Nanobody swaps against a Chloroflexota nucleotidyltransferase

The target, a nucleotidyltransferase from Chloroflexota, possibly a single domain of it: MNNPTKQALTLDDLRGLRGQILAIVARNKAEDVRVFGSVARGEATPESDVDFLVTFQPGASLYDLSGLVLDLKELLGCDVNVVSDHPGLRERFRRRIMRDAVPL

The starting nanobody: QVQLVESGGGSVQPGGSLRLSCVVSGYGFTILGVGWFRQVPGKGLEWVSGIELGSDSTYYADSVKGRFTISQDNAKNTVYLQMNSLKPEDTAMYYCAALALDDDTGADRLYWGKGTQVTVSS

The two are predicted to dock like this:
């Protein structure tokens, strides 16, 4: 049964909101935003999270990540997953993200 | 996976105090930090306070500085928010959130509790 109040977000939908997404990313001390996962592969469903990869600026804290997630969720009306591209990210996992990842 | 359970909410008169607790449980993750957020119905979530568990560094929104204190008890896997000098405008649903590092992937994730109500009124 389809959910009549929710549609799957596409990469084109996100790119239509690029200016707003970039503003949110910047005010939460992040940059280099990429989309990965099901949206990037064109396989998203209405229940899918939107997956972002970002790089945080020096001096950012966990509260900048929290603010970024909340602001993106409010803008997009769906669950959002944000992965920080940082040295602790395991190499194999990072390579899998980067296979799908596309610039916004 | 990570679970967070808030408690300690309730009703209090202006000028009163409450202590909120957030018990964090889970395995396969390292908890990097815990924060408190609040929401008044019909409004967005407002960040209140946060603590980085490794460094014990604490952070506060301007609206609560000097009145609220965040702390941790590692033995109990619990983060506390001591709320003093409460005002009617502090009335909200309070949520804790944890930033967790997946031990297998190194990816960070944000997990949320279900919230605890705080009501400040005469």
């Amino acid at each position: 049964m389809n959910n009549p109040t929710k549609q799957a977000l596409t990469l084109d939908d996100l790119r239509g909101l690029r200016g707003q997404i970039l503003a949110i990313v910047a005010r939460n001390k992040a940059e280099d935003v990429r989309v990965f996962g099901s949206v990037a592969r064109g396989e998203a469903t209405p229940e899918s999270d939107v997956d972002f990869l970002v790089t945080f600026q020096p001096g950012a804290s966990l509260y900048d990540l929290s603010g970024l997630v909340l602001d993106l969720k409010e803008l997009l009306g769906c669950d959002v997953n944000v992965v920080s591209d940082h040295p602790g990210l395991r190499e194999r996992f990072r390579r899998r993200i980067m296979r799908d990842a596309v610039p916004l | 996976q990570v679970q967070l359970v808030e408690s300690g909410g309730g009703s209090v008169q202006p000028g009163g105090s409450l202590r909120l607790s957030c018990v964090v449980s889970g395995y396969g993750f390292t908890i990097l930090g815990v924060g408190w957020f609040r929401q008044v119905p019909g409004k967005g979530l407002e960040w209140v306070s946060g603590i980085e568990l490794g460094s014990d560094s604490t952070y506060y929104a301007d609206s609560v500085k000097g009145r609220f204190t965040i702390s941790q008890d590692n033995a109990k896997n619990t983060v506390y928010l001591q709320m003093n000098s409460l005002k009617p405008e502090d009335t909200a649903m309070y949520y804790c959130a944890a930033l967790a590092l997946d031990d297998d992937t190194g990816a960070d994730r944000l997990y949320w509790g279900k919230g605890t109500q705080v009501t400040v009124s005469s």

The target site combines helical residues (L62, Y63, L65, S66, G67, V69, L70, K73, E74, F93), strand residues V80 to S84, and loop residues D79, H86 and G88 to R90. Numbering is sequential along each chain and follows no antibody scheme. Each trial swaps binder residues in the parent, the best design so far. Every structure and binding effect described here is predicted by computation, not measured.

Trial 1. E52→D/D103→R/R109→L alters CDR2 and CDR3 of the starting design, which the model cannot place reliably on the target. The set is predicted to be neutral. The variant has no dependable placement either, and the parent stays.

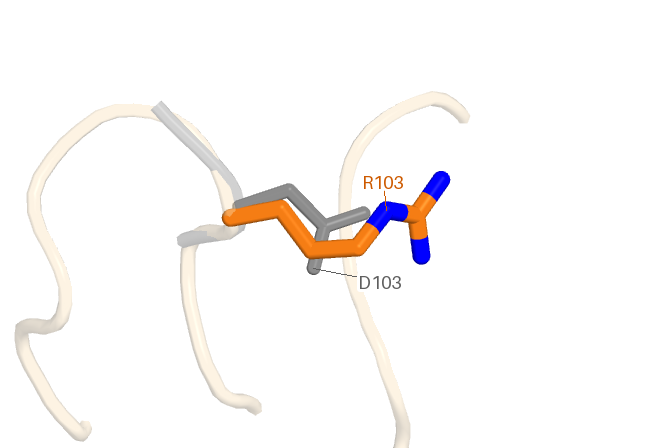
Close-up of D103→R, with the old side chain gray and the new one orange; target residues, blue in these views, are too distant to appear. The close-ups each come from a single predicted structure, whose polar contacts are dashed; the text goes by what most predictions agree on, which may be fewer bonds.

Trial 2. E52→D/D56→G/A97→W removes a charge from CDR2, shortens another acidic side chain there, and enlarges a CDR3 residue, all without known prior contacts. This variant far outperforms the start in silico and becomes the parent. It settles on the target, with D52 against target L62, W97 against target L62 and S66, and G56 making no lasting contact. The indole plausibly supplies a hydrophobic anchor, though the gain belongs to the three swaps together.

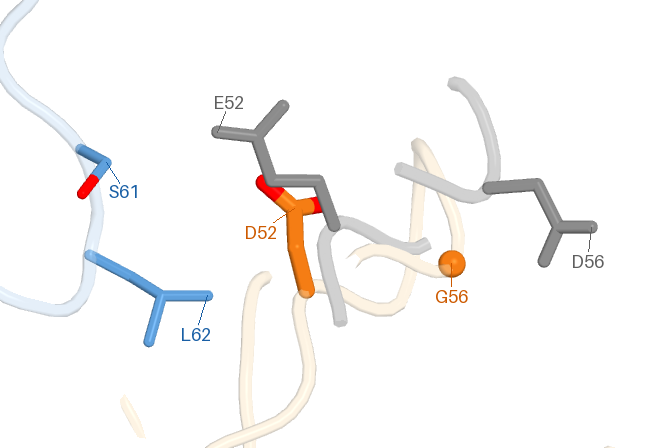
E52→D and D56→G, with target S61 and L62.

Trial 3. In I51→T/L99→E/L101→Y, I51 grazes target L62, L99 rests on target L62 and L65, and L101 has no consistent partner. The modelled interaction gets much weaker. No reliable binding position remains. Placing a carboxylate against two leucines is a likely cost, but it is not tested alone.

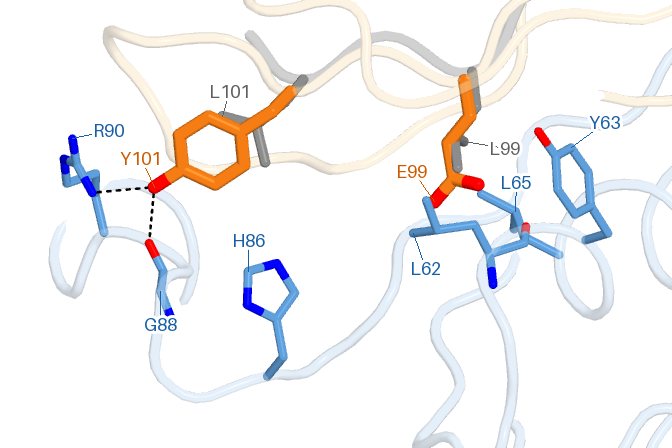
L99→E and L101→Y, with target L62, Y63, L65, H86, G88 and R90.

Trial 4. D103→R reverses the charge of a CDR3 residue whose backbone hydrogen-bonds to target R90. The variant is predicted to bind more tightly, and R103 is carried forward. The same backbone bond persists, so the contacts do not explain the gain. This swap was also part of trial 1, suggesting that its value depends on the rest of the binder.

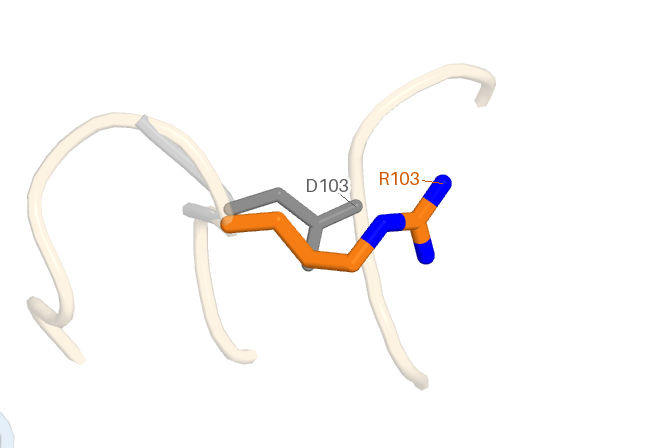
D103→R, with no target residue near enough to draw.

Trial 5. I51→S/W97→Q/L99→Q makes three hydrophobic residues polar. I51 brushes target L62, while W97 and L99 both cover it and reach target S66 and L65, respectively. The set is predicted to be very harmful. The S51 backbone hydrogen-bonds to target Y63, Q97 bonds to target S66, and Q99 keeps the leucine's partners. However, the binder shifts, and its framework L45 loses target L70, K73 and E74. The new hydrogen bonds apparently cannot replace hydrophobic packing.

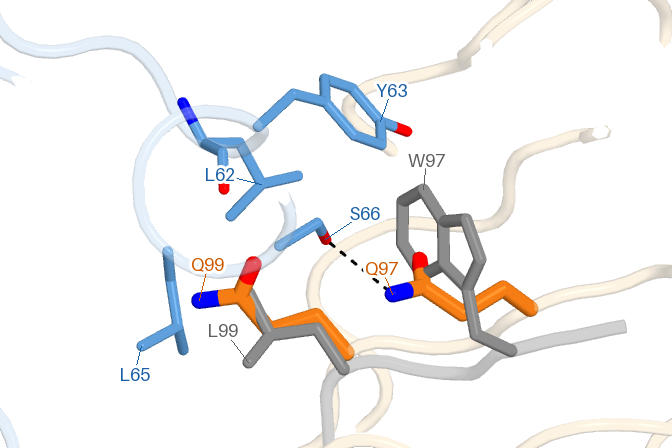
L99→Q and W97→Q, with target L62, Y63, L65 and S66.

Trial 6. W97→A/L101→Y/R109→L changes three CDR3 residues. W97 lies on target L62 and S66, L101 has no stable contact, and R109 skims target N81, V82, V83 and F93. In silico, the variant underperforms badly. The model can no longer place it with confidence. Losing the indole is a reasonable suspect, though the other swaps may contribute.

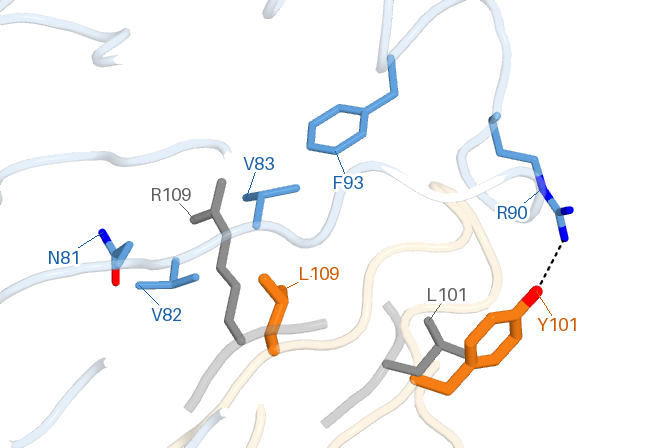
R109→L and L101→Y, with target N81, V82, V83, R90 and F93.

Trial 7. R109→F changes only the arginine that lightly touches target N81 to V83 and F93. Predicted binding is weaker. F109 merely grazes target V83. A long, flexible side chain with a polar tip may follow this partly polar strand better than a rigid ring can.

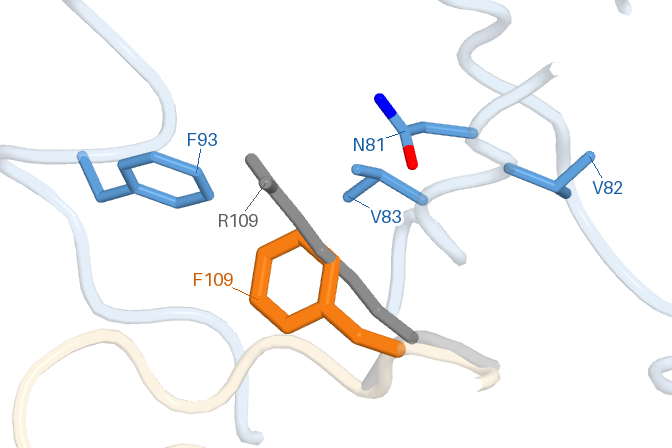
R109→F, with target N81, V82, V83 and F93.

Trial 8. G33→E/I51→A/G106→T involves G33 in CDR1 and I51 in CDR2, both at the fringe of target L62, and G106 in CDR3, whose backbone hydrogen-bonds to target H86. The computed interaction weakens sharply. The binder has no well-defined position. Side chains in place of the glycines could crowd the interface, and trimming I51 could loosen the fold, but these effects cannot be separated.

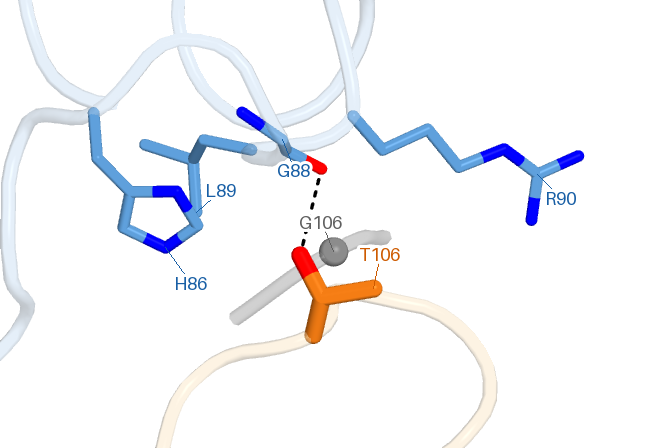
G106→T, with target H86, G88, L89 and R90.

Trial 9. G106→R puts a long, charged side chain on the residue bonded to target H86. The swap is predicted to be harmful. R106 lies against target G88 and R90 and hydrogen-bonds to the G88 backbone. Binder D104 gains a backbone bond to target R90, and binder W112 reaches target V69. These additions are probably outweighed by loss of the H86 bond and repulsion between the two nearby arginines.

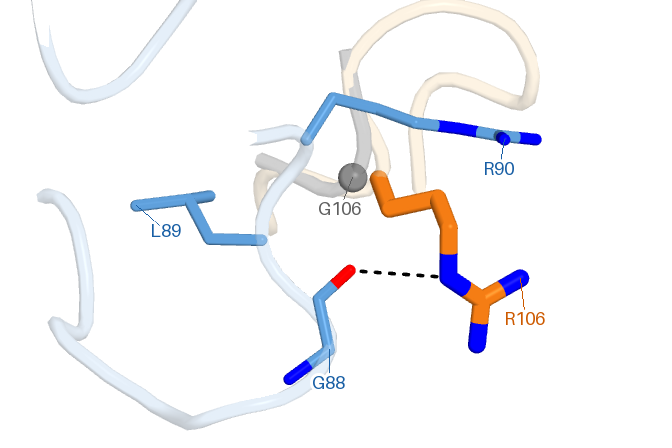
G106→R, with target G88, L89 and R90.

Trial 10. W97→A/T105→L/D108→W removes the indole from target L62 and S66 and enlarges two other CDR3 residues. T105 shares a backbone-to-backbone hydrogen bond with target R90 and leans on target F93, while D108 glances off target L65, V82 to S84 and H86. The variant is predicted to bind far more weakly. As with every design here that has A97, no trustworthy complex emerges. That pattern suggests a role for W97 without isolating it.

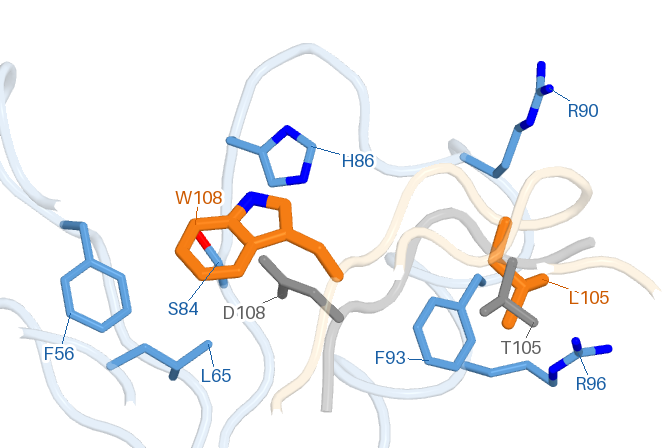
D108→W and T105→L, with target residues including L65, S84, H86, R90 and F93.

Trial 11. D52→Y/G56→D/R103→Y acts on D52, which sits against target L62, G56, which has no regular partner, and R103, whose backbone bonds to target R90. The result falls far below the parent in silico. Y52 packs against target S61 and L62 and bonds to the L62 backbone, D56 stays unengaged, and Y103 keeps the R90 bond. Binder W112 gains target V69, but binder Y59 loses target L62 and Y63. The larger residue at 52 may displace its neighbor, although two earlier swaps are also undone here.

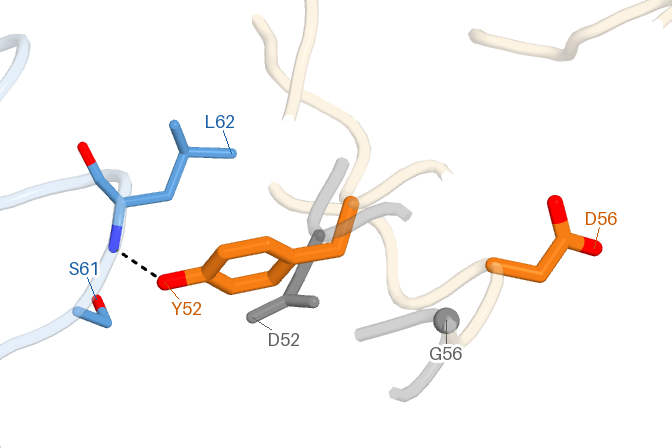
D52→Y and G56→D, with target S61 and L62.

Trial 12. D52→R/Y59→F/L99→F changes three residues that meet target L62. Y59, in CDR2, also touches target Y63, and L99 touches target L65. Together they are predicted to do substantial harm. R52 and F99 retain their predecessors' partners, while F59 has no persistent contact. Extra bulk around target L62 could be pushing position 59 away.

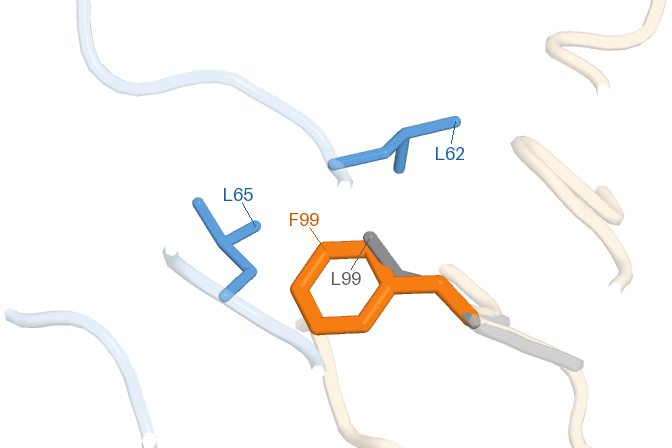
L99→F, with target L62 and L65.

Trial 13. Y59→L replaces the ring lying on target L62 and Y63 with a smaller aliphatic group. The modelled interaction gets stronger, and this variant becomes the parent. L59 keeps only target Y63, which now also hydrogen-bonds to the binder's D52 backbone and to both the backbone and side chain of binder S57. The smaller residue probably lets CDR2 close around the target tyrosine.

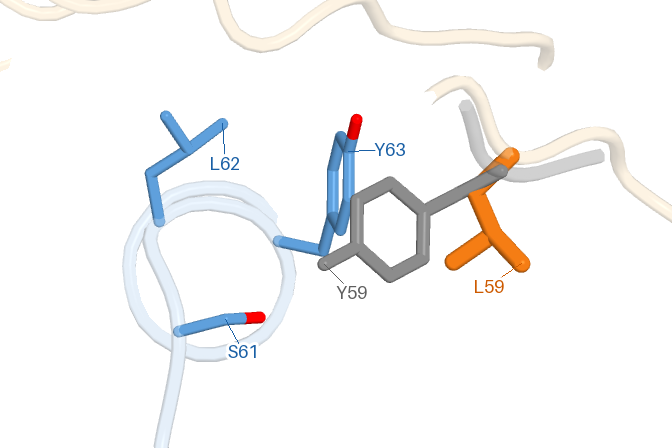
Y59→L, with target S61, L62 and Y63.

Trial 14. L32→F/T105→L/D108→E enlarges three residues. L32, in CDR1, just reaches target L62, T105 engages target R90 and F93, and D108 lightly touches target L65, V82 to S84 and H86. Predicted binding drops steeply. F32 packs against target L62, L105 keeps the threonine's contacts, and E108 packs against and hydrogen-bonds to target H86. Meanwhile binder G106 loses its bond to target H86, and binder W112 loses target D79. The local gains may come at the expense of the wider fit.

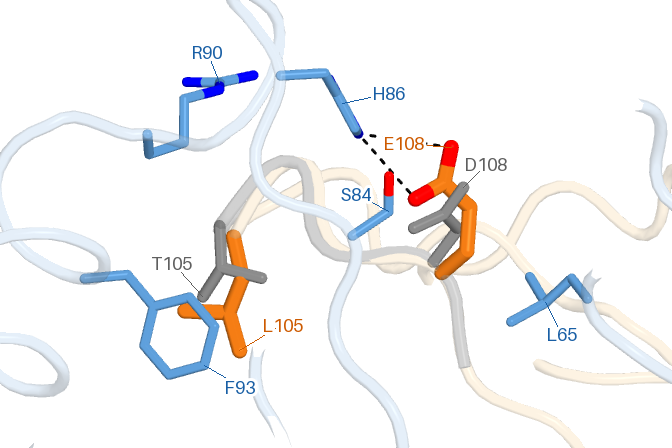
T105→L and D108→E, with target L65, S84, H86, R90 and F93.

Trial 15. G106→A adds a methyl group where the binder backbone bonds to target H86. The swap is predicted to be harmless but offers no clear gain, so the parent stays. The bond survives. Compared with arginine in trial 9, this suggests room for a small, neutral side chain.

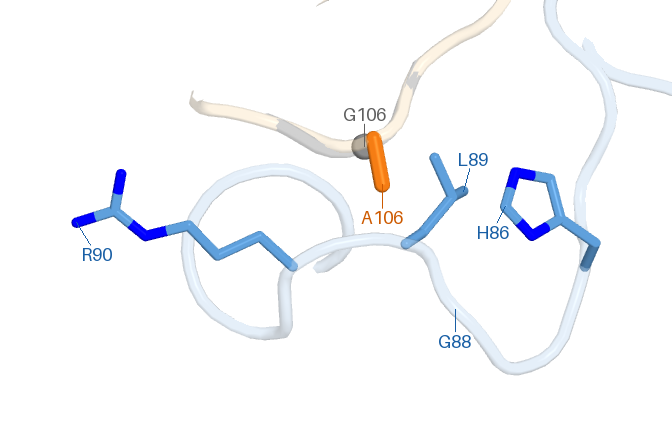
G106→A, with target H86, G88, L89 and R90.

Trial 16. L32→F now comes alone, at the residue just touching target L62. It underperforms the parent by a wide margin in silico. F32 holds no steady contact, and binder D52 and S57 lose their bonds to target Y63. Binder D108 gains a bond to the target S84 backbone and binder W112 reaches target L70, evidently without compensating. The ring may disturb the neighboring loops, and this swap could by itself account for trial 14.

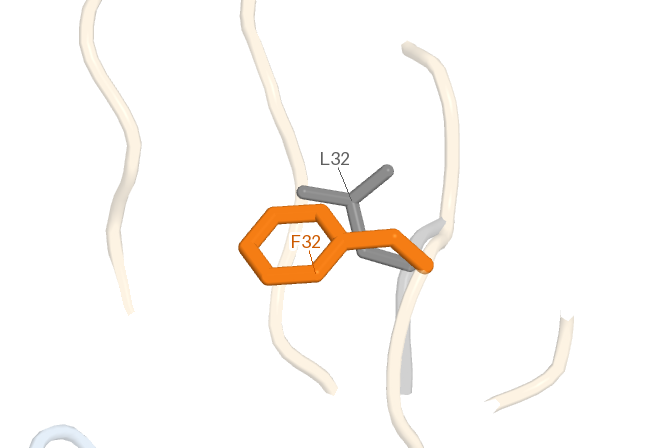
L32→F, with no target residue within drawing range.

Trial 17. L99→M substitutes a flexible hydrophobic chain for the leucine on target L62 and L65. The modelled interaction is about unchanged, and the parent is kept. M99 holds both partners and adds target S66, while the binder's G50 backbone bonds to target Y63. Methionine seems to provide much the same nonpolar cover as leucine.

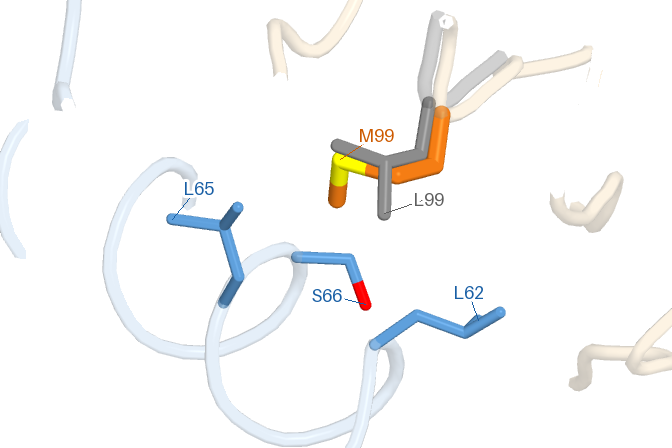
L99→M, with target L62, L65 and S66.

Trial 18. G50→R/I51→L/D52→V rewrites part of CDR2. G50 and I51 brush target Y63, while D52 rests on target L62 and bonds to Y63 through its backbone. The variant is predicted to bind much more weakly. It has no credible docked position. Arginine may overfill the space beside target Y63, though no swap is isolated.

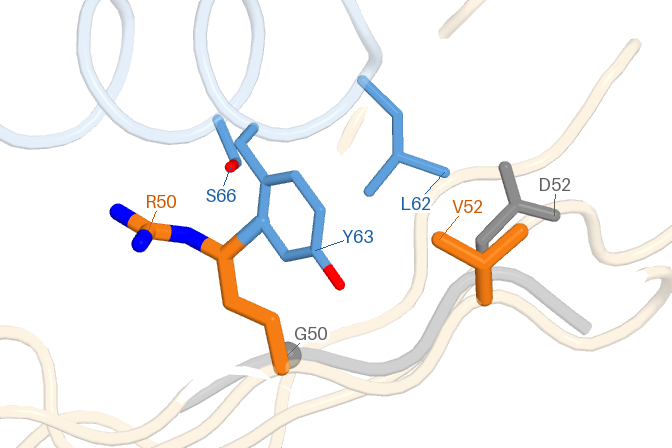
D52→V and G50→R, with target L62, Y63 and S66.

The best design comes from trial 13 and carries E52→D/D56→G/Y59→L/A97→W/D103→R. It far outperforms the start in silico, and its interface is modelled with confidence.

Its sequence: QVQLVESGGGSVQPGGSLRLSCVVSGYGFTILGVGWFRQVPGKGLEWVSGIDLGSGSTLYADSVKGRFTISQDNAKNTVYLQMNSLKPEDTAMYYCWALALDRDTGADRLYWGKGTQVTVSS

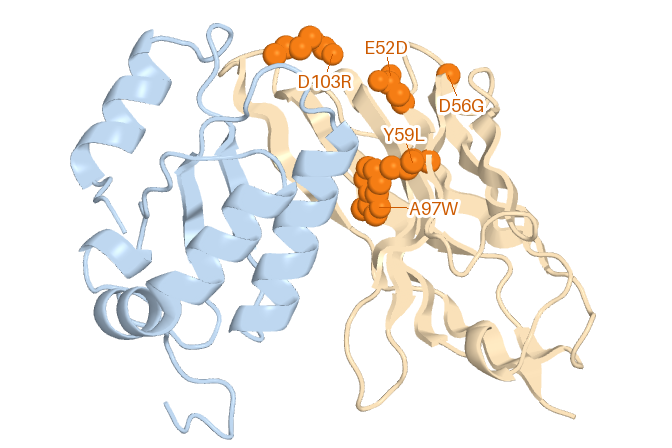
The whole final complex, with the target pale blue, the binder pale orange and side chains that differ from the start as orange spheres.

The predictions favor a binder that covers the target's helical face with nonpolar side chains: W97 over target L62 and S66, and leucine or methionine at 99 over target L62 and L65. The binder's framework F37, L45, W47 and W112, along with CDR3 L110, extend this cover across target Y63 to E74. Around target Y63, the favored arrangement is a compact CDR2, with leucine at 59 and hydrogen bonds from D52 and S57.

At the target's H86 and R90 loop, the predictions favor backbone hydrogen bonds from binder positions 103, 105 and 106, with arginine at 103 and glycine or alanine at 106. Binder T105 and A107 cover target F93, and R109 lies along target N81 and V83.

Single swaps argue against phenylalanine at binder positions 32 and 109 and arginine at 106. Combined swaps argue, less firmly, against small or polar residues at 97, polar ones at 99, and bulky ones at 50 and 52. Added contacts often accompany weaker predicted binding, so each swap is best judged by what happens across the whole interface.